Student: The target is the DUF2147 domain-containing protein from Alphaproteobacteria.
Target sequence: MLPFLLLLAAAAPQSVEGLWLNDDKKGLVQIAPCGAKVCGRIVKVLSRDPKAPKTDVHNPNPALRGRGFVGLPVLTGFERDGNVWKNGRAYDPESGKSYKSTLQLNPDGSLRVTGCVLFICESRRWTRAR
Starting nanobody, numbered sequentially like the target: QVQLVESGGGLVQAGGSLRLSCAASGATVSKLTMTWFRQAPGKEREFVAAVRWSSGSTTYLPSVKGRFTISRDNAKNTVYLQMSSLKPEDTAVYYCGGVEFKIYFFFGAEIYWGQGTQVTVSS

The two are predicted to dock like this:
Amino acid sequence: MLPFLLLLAAAAPQSVEGLWLNDDKKGLVQIAPCGAKVCGRIVKVLSRDPKAPKTDVHNPNPALRGRGFVGLPVLTGFERDGNVWKNGRAYDPESGKSYKSTLQLNPDGSLRVTGCVLFICESRRWTRAR
Amino acid sequence: QVQLVESGGGLVQAGGSLRLSCAASGATVSKLTMTWFRQAPGKEREFVAAVRWSSGSTTYLPSVKGRFTISRDNAKNTVYLQMSSLKPEDTAVYYCGGVEFKIYFFFGAEIYWGQGTQVTVSS
Repeated sequence: MLPFLLLLAAAAPQSVEGLWLNDDKKGLVQIAPCGAKVCGRIVKVLSRDPKAPKTDVHNPNPALRGRGFVGLPVLTGFERDGNVWKNGRAYDPESGKSYKSTLQLNPDGSLRVTGCVLFICESRRWTRAR
Repeated sequence: QVQLVESGGGLVQAGGSLRLSCAASGATVSKLTMTWFRQAPGKEREFVAAVRWSSGSTTYLPSVKGRFTISRDNAKNTVYLQMSSLKPEDTAVYYCGGVEFKIYFFFGAEIYWGQGTQVTVSS
């Protein structure tokens, strides 16, 4: 903290931007601005499951099925509304499916990633890498 | 594999009540969020209610909240939809559904459907 800023405790970041480890430790996702919105890409694959696909083979677009996971856009179109980033989509390359999604910081600085299907939602907790 | 069988539909007068049942079978039943959807003629399938099997947590379509109750019976692997104060606009085929979230990179969801049961509410 700079001298004037030493009065501020290190608060949890106000934005979801940054480098995140997913809750199953399968990879690192970089979340960053994409125009006026927020998006995320896989930057490292950590999974040791030999049965997990190594390329985007389940993508509904056959032309995309040969691409690897690193660099893959997996979070798209999130719009900030106060403390929640809404109206986004999460793409899961292992299943080839996308889910309507939201992002929100938890009080402890971890990331709540929520995916929904048929109005039924499930949340995952990601931790900031560092 | 999960199988879902609905029963309890029928014809009922406005203001009346019905209880729908959904018998579930399969090794992953306890991992499901159970749902009811409905589809009226010429309309898209509409969410009605859900219960997370593990916690009993429930969610309702606002227009049915207070009139419909979803519940589960672990011993019978059965989910119920108790419908009260029925209105003609509740007329639809009612579908039992199940959602199992699996651990993939982010999310995986498997969706299971029953064949539906007709509910008709007359004035």

Tutor: All structures and effects here are computed, the effects from scores of the modelled interface, and none is measured by experiment.

Student: The first variant is V99N + F106H, both in CDR3. In the baseline, V99 rests against the target's I120, while F106 sits among V29, V74, L75, Y91 and W126 and its backbone hydrogen-bonds to D92. What do the edits do?

Tutor: Predicted binding is greatly reduced, and the baseline stays as it is. The model no longer places either new residue with confidence, so there are no new contacts to read. A plausible reason is that both edits put polar side chains where greasy ones had nonpolar neighbors, but the two changes can't be separated.

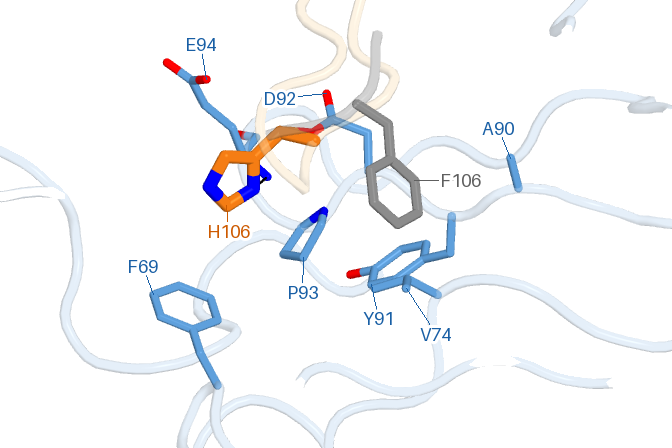
Close-up of F106H, with the old side chain in gray, the new one in orange and target residues, including V74, Y91 and D92, in blue. Throughout, dashed lines are the polar contacts of just the one model drawn; the text follows the consensus of the predictions, so the two can differ.

Student: Now Y104G + F106M, again from the starting design. Y104, also in CDR3, lies against the target's E94 and S95. F106 has the same neighbors as before. How does this pair fare?

Tutor: Predicted binding is essentially unchanged, so neither edit is kept. G104 makes only slight contact with the target, around D24, K26, D92 and E94. M106 still covers V74, L75, Y91 and W126, and keeps the backbone hydrogen bond to D92. Methionine is also greasy, which probably helps it stand in for phenylalanine here.

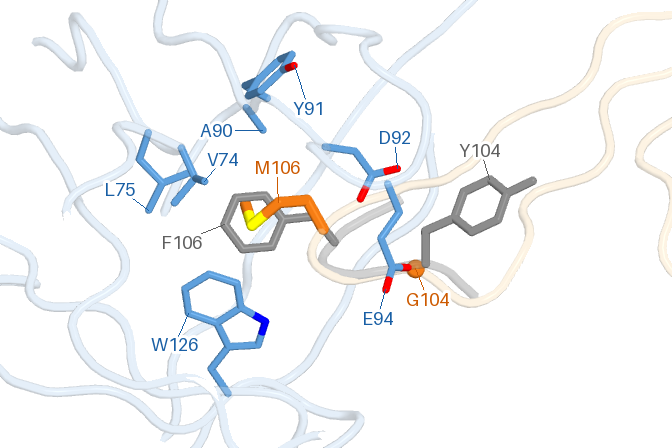
Close-up of F106M and Y104G, with target residues including V74, Y91, E94 and W126.

Student: The next variant is I103R + E110D, two more CDR3 positions. I103 touches the target's D24, and E110 has no steady contact. Does adding one charge and shortening another matter?

Tutor: Yes, this variant is more likely to bind, by the model, and both edits carry forward into the baseline. R103 forms salt bridges with the target's D23 and D24, and its backbone hydrogen-bonds to K26, although R124, also positive, is close by. D110 only brushes K97. The likeliest source of the gain is a positive side chain meeting two acids, but E110D comes along with it and its share is unknown.

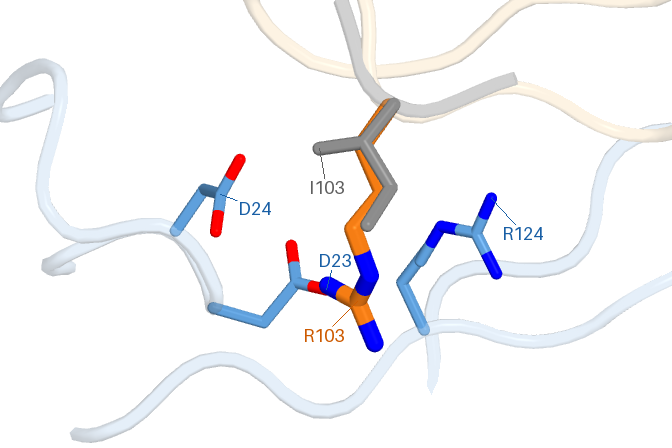
Close-up of I103R, with target residues D23, D24 and R124.

Student: On that new baseline, try Y104G + F106I. Y104 now has a backbone hydrogen bond to the target's K26 as well as its contacts with E94 and S95. F106 lies against N22, V29, I42, V74, P93 and W126, with its backbone still bonded to D92.

Tutor: Predicted binding is improved again, and G104 and I106 join the baseline. G104 keeps the backbone bond to K26 but gives up the contacts with E94 and S95. I106 sits against V74, Y91 and W126 and keeps the bond to D92. Nearby, V99 moves from I120 to V117, and A109 also reaches V117. The listed contacts don't clearly explain the gain, since the new side chains touch fewer target residues than the old ones.

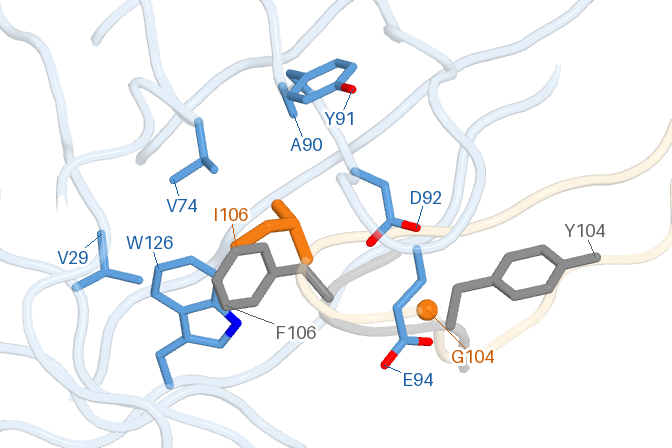
Close-up of F106I and Y104G, with target residues including V74, Y91, D92 and W126.

Student: What about G104Y + G108W? This puts the tyrosine back at 104, where glycine offers only its backbone bond to K26, and places a large aromatic at 108, where G108 grazes the target's Y99 and R124.

Tutor: This one is less likely to bind, by the model, so both glycines stay. Y104 lies against D92, E94 and S95, and W108 against S95 and K97. In exchange, the bond from 104 to K26 disappears, F101 loses V117 and I106 loses Y91. Perhaps the added bulk disturbs neighbors that already fit well, though which side chain is to blame is unclear.

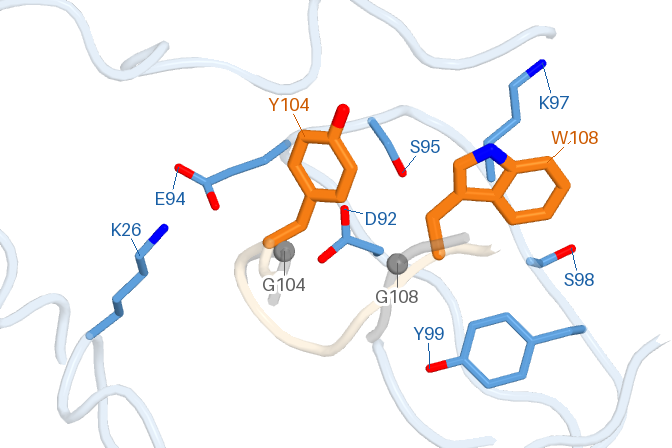
Close-up of G104Y and G108W, with target residues including K26, E94, S95 and K97.

Student: Then I106K + F107K, two lysines side by side. I106 covers the target's V74, Y91 and W126, with its backbone bonded to D92. F107 lies against Y99, G115, E122 and R124.

Tutor: Predicted binding falls a long way, and the baseline stands. K106 now touches D24 instead of its greasy neighbors. K107 forms a salt bridge with E94 and a backbone bond to D92, but it lies close to the positive K26. The loop's backbone bonds to K26 and N22, from 104 and 105, are lost as well. The likely lesson is that one new salt bridge doesn't repay the loss of two greasy side chains.

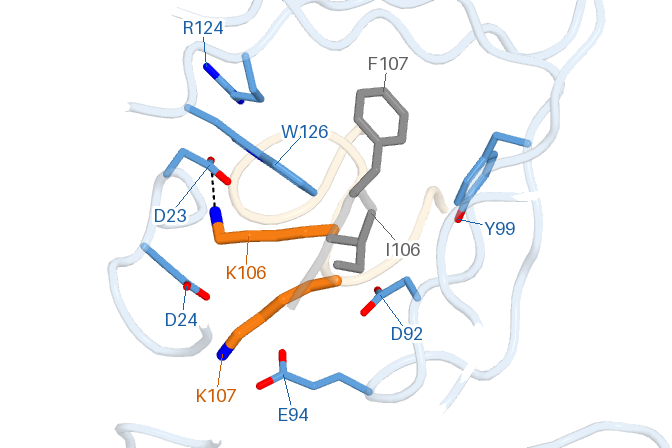
Close-up of I106K and F107K, with target residues including D24, D92, E94 and W126.

Student: Suppose position 107 turns negative instead, in R103K + F107E. R103 has a salt bridge with the target's D23, and F107 has the contacts you just replaced.

Tutor: This variant is far less likely to bind, by the model, and neither edit is kept. K103 touches D24 but shows no salt bridge. E107 pairs with R124, yet its contacts with Y99, G115 and E122 are gone. The binder also loses the bond from R52 in CDR2 to the backbone of C121, and the backbone bond from K102 to R124. Swapping an aromatic ring for a charge probably costs more than the new pairing returns, with the caveat that R103K changes too.

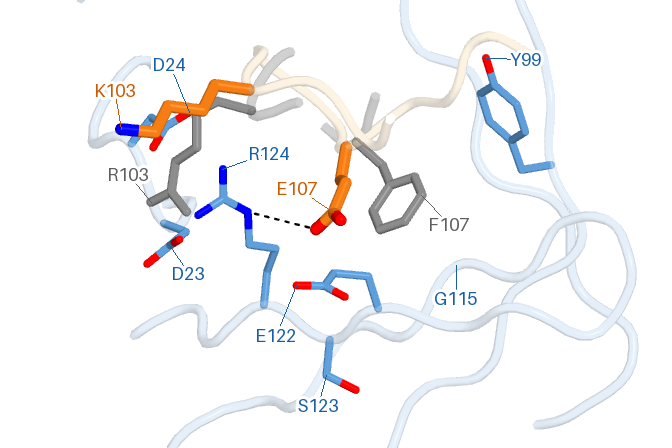
Close-up of F107E and R103K, with target residues including D23, D24, Y99 and R124.

Student: Pair the same F107E with F101K, then. F101, in CDR3, covers the target's V117, I120, C121 and E122.

Tutor: The computed effect is again a large loss, so both phenylalanines remain. K101 forms a salt bridge with E122 but sits near the like-charged R124, and it no longer touches V117, I120 or C121. E107 pairs with R124 as before. Both sites gain an ionic pair and lose greasy contact, which is the probable reason for the drop.

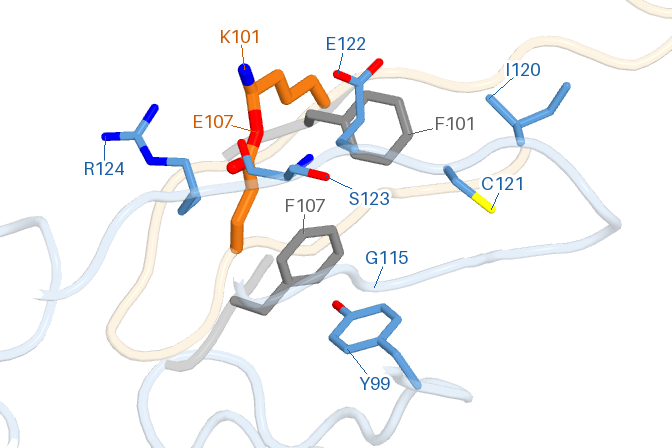
Close-up of F107E and F101K, with target residues including Y99, I120, E122 and R124.

Student: What if 101 simply loses its side chain? The variant is F101G + D110Y, where D110 currently forms a salt bridge with the target's K97.

Tutor: Predicted binding is much reduced, and the baseline doesn't move. Neither G101 nor Y110 has a steady contact with the target. R52 also loses its bond to the backbone of C121. Removing the ring at 101 leaves its greasy neighbors uncovered, a likely cause, and the lost salt bridge at 110 may add to it.

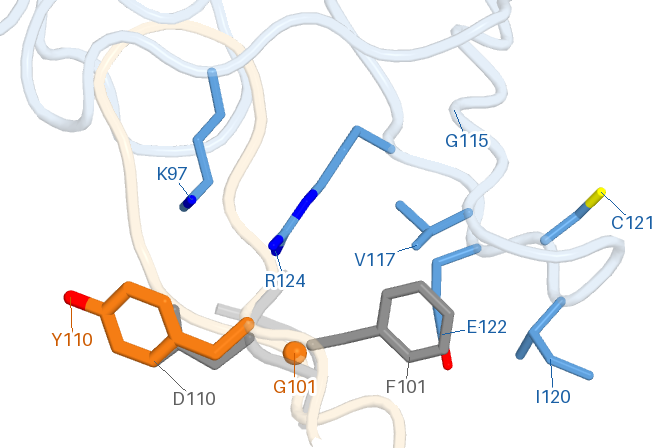
Close-up of F101G and D110Y, with target residues including K97, V117, I120 and E122.

Student: Next is F105R + I106F. F105 sits in the middle of CDR3, against the target's K26, G27, I42, F69, P93 and E94, with backbone bonds to N22 and D92. The second edit brings phenylalanine back at 106.

Tutor: By the model, binding becomes far less likely, and F105 and I106 both stay. R105 forms salt bridges with D92 and E94 but leaves G27, I42 and F69. F106 shifts to N22, G27, V29 and I42, partly taking over the old place of F105, and no longer touches V74, Y91 or W126. The charged arginine seems a poor substitute for a greasy ring, although the pair doesn't isolate it.

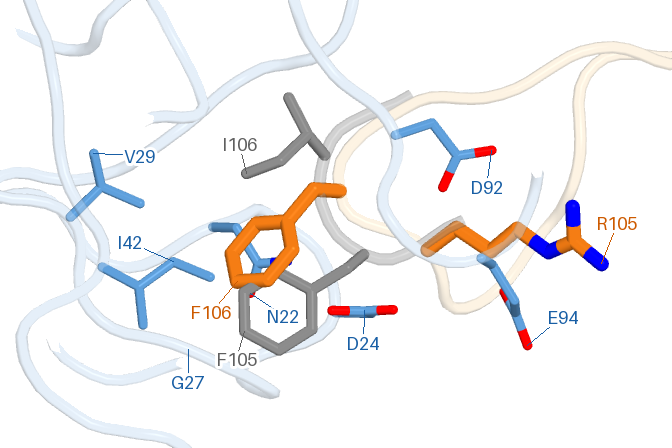
Close-up of F105R and I106F, with target residues including G27, I42, D92 and E94.

Student: And G104E + I106P? G104 has its backbone bond to the target's K26, and I106 has V74, Y91, W126 and the bond to D92.

Tutor: Predicted binding is about the same, so the edits aren't adopted. P106 touches the same three residues, V74, Y91 and W126, but the backbone bond to D92 is gone. E104 lies against D92, close to E94, where like charges meet. Proline is still nonpolar, which may be why the greasy contacts survive and offset the losses.

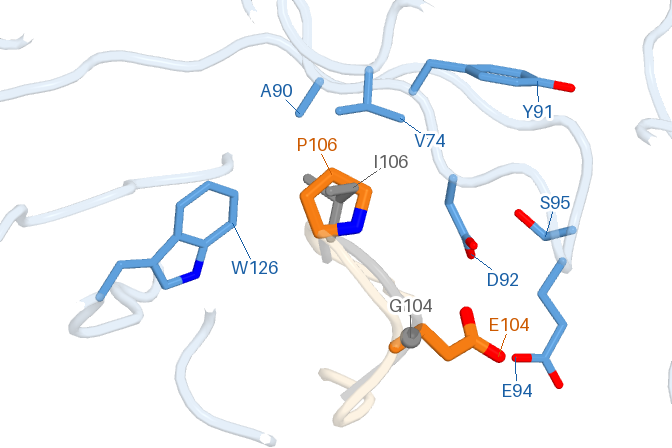
Close-up of I106P and G104E, with target residues including V74, Y91, D92 and W126.

Student: Here is a gentler change, F101L + I106L, which keeps both sites greasy. F101 covers V117, I120, C121 and E122, and I106 has its usual contacts.

Tutor: Predicted binding is reduced, though less severely than with lysine or glycine at 101, and the baseline holds. L101 keeps only E122. L106 does well on paper, with V74, L75 and W126 and backbone bonds to D92 and R124. Leucine has no aromatic ring, so it may cover less at 101, but the two edits aren't tested apart.

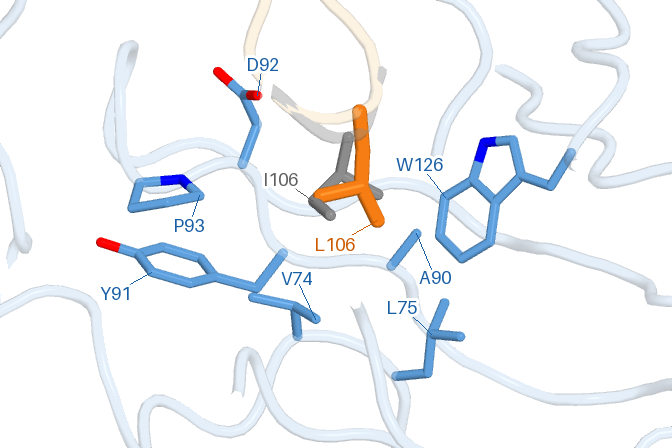
Close-up of I106L, with target residues including V74, L75, Y91 and W126.

Student: Now R103A + F105L. This removes the arginine that pairs with the target's D23, and replaces the F105 ring with a smaller greasy side chain.

Tutor: There is no real change in predicted binding, so R103 and F105 stay. A103 has only slight contact with D24 and K26. L105 keeps its backbone bonds to N22 and D92 and still touches K26, F69, P93 and E94, losing G27 and I42. Leucine remains nonpolar, which probably preserves much of the fit. The result also suggests that the salt bridge at 103 isn't essential.

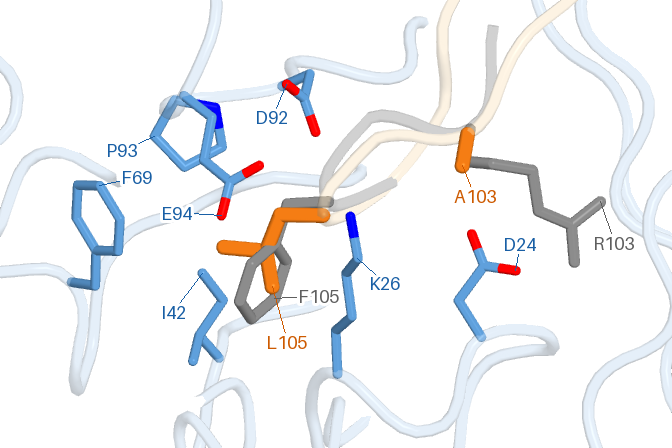
Close-up of F105L and R103A, with target residues including D24, K26, I42 and F69.

Student: What about L32Y + W53M, in CDR1 and CDR2? Neither L32 nor W53 has a steady contact with the target.

Tutor: This variant is more likely to bind, by the model, and both edits enter the baseline. Y32 and M53 have no steady contact with the target either, so the interface doesn't explain the gain.

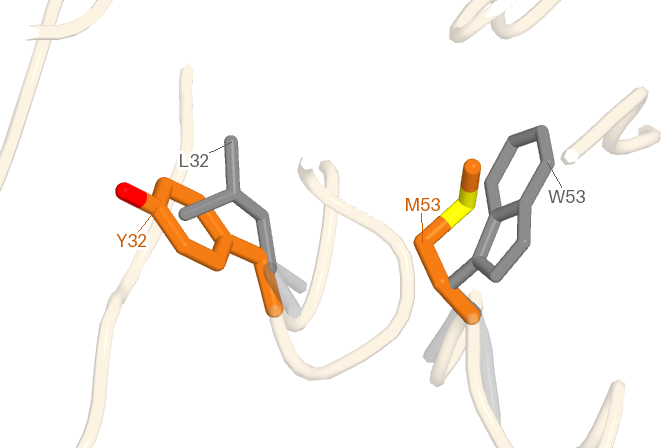
Close-up of L32Y and W53M, with no target residue close enough to be drawn.

Student: Back to CDR3 with F107E + G108S. F107 still lies against the target's Y99, G115, E122 and R124, and G108 grazes Y99 and R124.

Tutor: Predicted binding is reduced, and both original residues are retained. E107 again pairs with R124 and still touches E122, but it loses Y99 and G115. S108 makes only light contact, near D92, S95 and Y99. K102 also loses its backbone bond to R124. As in the earlier F107E variants, a salt bridge probably fails to replace the ring.

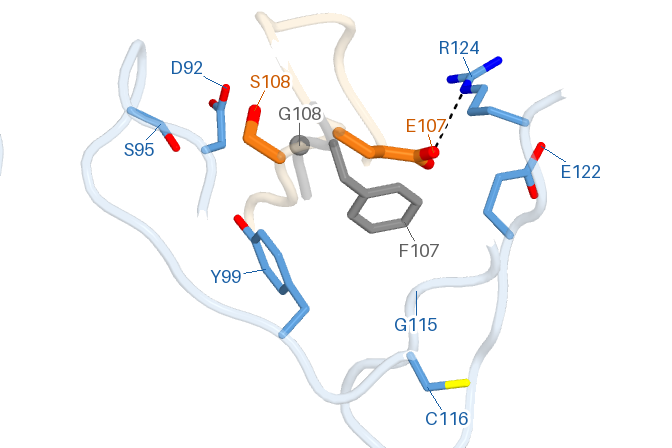
Close-up of F107E and G108S, with target residues including Y99, G115, E122 and R124.

Student: And R103N + I106H? R103 now pairs with the target's D24, and I106 covers V74, Y91 and W126, with its backbone bonded to D92.

Tutor: Predicted binding drops sharply, and the baseline is kept. N103 touches D24 without a salt bridge. H106 looks well placed, since its side chain hydrogen-bonds to the backbone of V74 and Y91 and it lies against V74, L75, A90, Y91 and W126. However, the backbone bonds to D92 and K26 are lost, and F105 leaves V45 and F69. Histidine's polarity may suit this greasy spot poorly, but the contacts alone don't settle it.

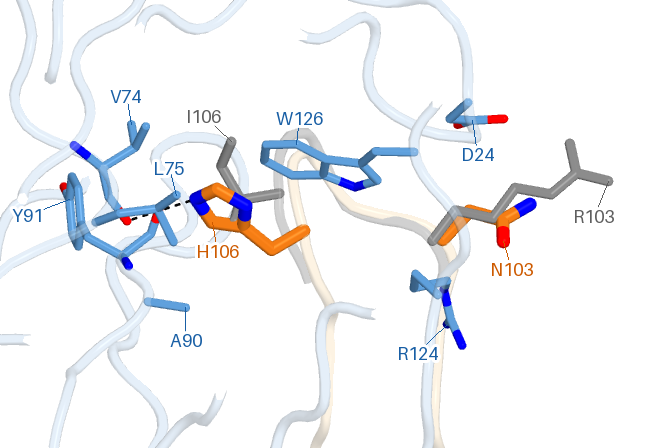
Close-up of I106H and R103N, with target residues including D24, V74, Y91 and W126.

Student: Which design is the best overall, then?

Tutor: It is the baseline carrying I103R + E110D + Y104G + F106I + L32Y + W53M, and its predicted binding is far better than that of the start.
Final sequence: QVQLVESGGGLVQAGGSLRLSCAASGATVSKYTMTWFRQAPGKEREFVAAVRMSSGSTTYLPSVKGRFTISRDNAKNTVYLQMSSLKPEDTAVYYCGGVEFKRGFIFGADIYWGQGTQVTVSS

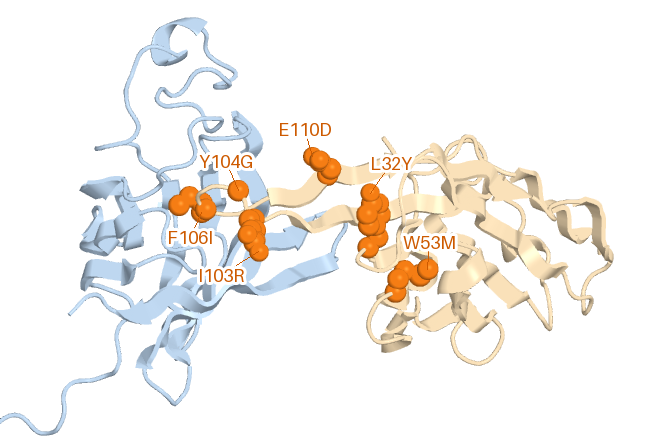
The whole final complex, with the target in pale blue, the binder in pale orange and the side chains that differ from the start as orange spheres.

Student: What does this target want from a binder?

Tutor: The predictions favor a mostly greasy CDR3 with charges at its edges. Positions 101 and 107 look best as phenylalanine, 101 against the target's I120, C121 and E122, and 107 against Y99, G115, E122 and R124. Every replacement tried at either site lowers predicted binding, though always alongside another edit. Position 105 wants a greasy side chain near I42, F69 and P93, where leucine appears tolerable and arginine doesn't. Position 106 also favors a nonpolar residue, against V74, Y91 and W126. Isoleucine is in the best design, methionine and proline appear in variants with no net change, and lysine and histidine only in large losses.

Student: And the charged positions?

Tutor: R103 suits the acidic D23 and D24 and arrives with a gain, but alanine there, paired with F105L, costs nothing overall, so its value is uncertain. D110 can pair with K97, and R52, never edited, pairs with E122. Glycine at 104 accompanies a gain, while tyrosine at 104 with tryptophan at 108 accompanies a loss, so extra bulk there is a risk. The main thing to avoid is trading the greasy side chains at 101, 105, 106 or 107 for charged ones, even when a new salt bridge forms. The benefit of Y32 and M53 remains unexplained, so it is weak ground for a general rule.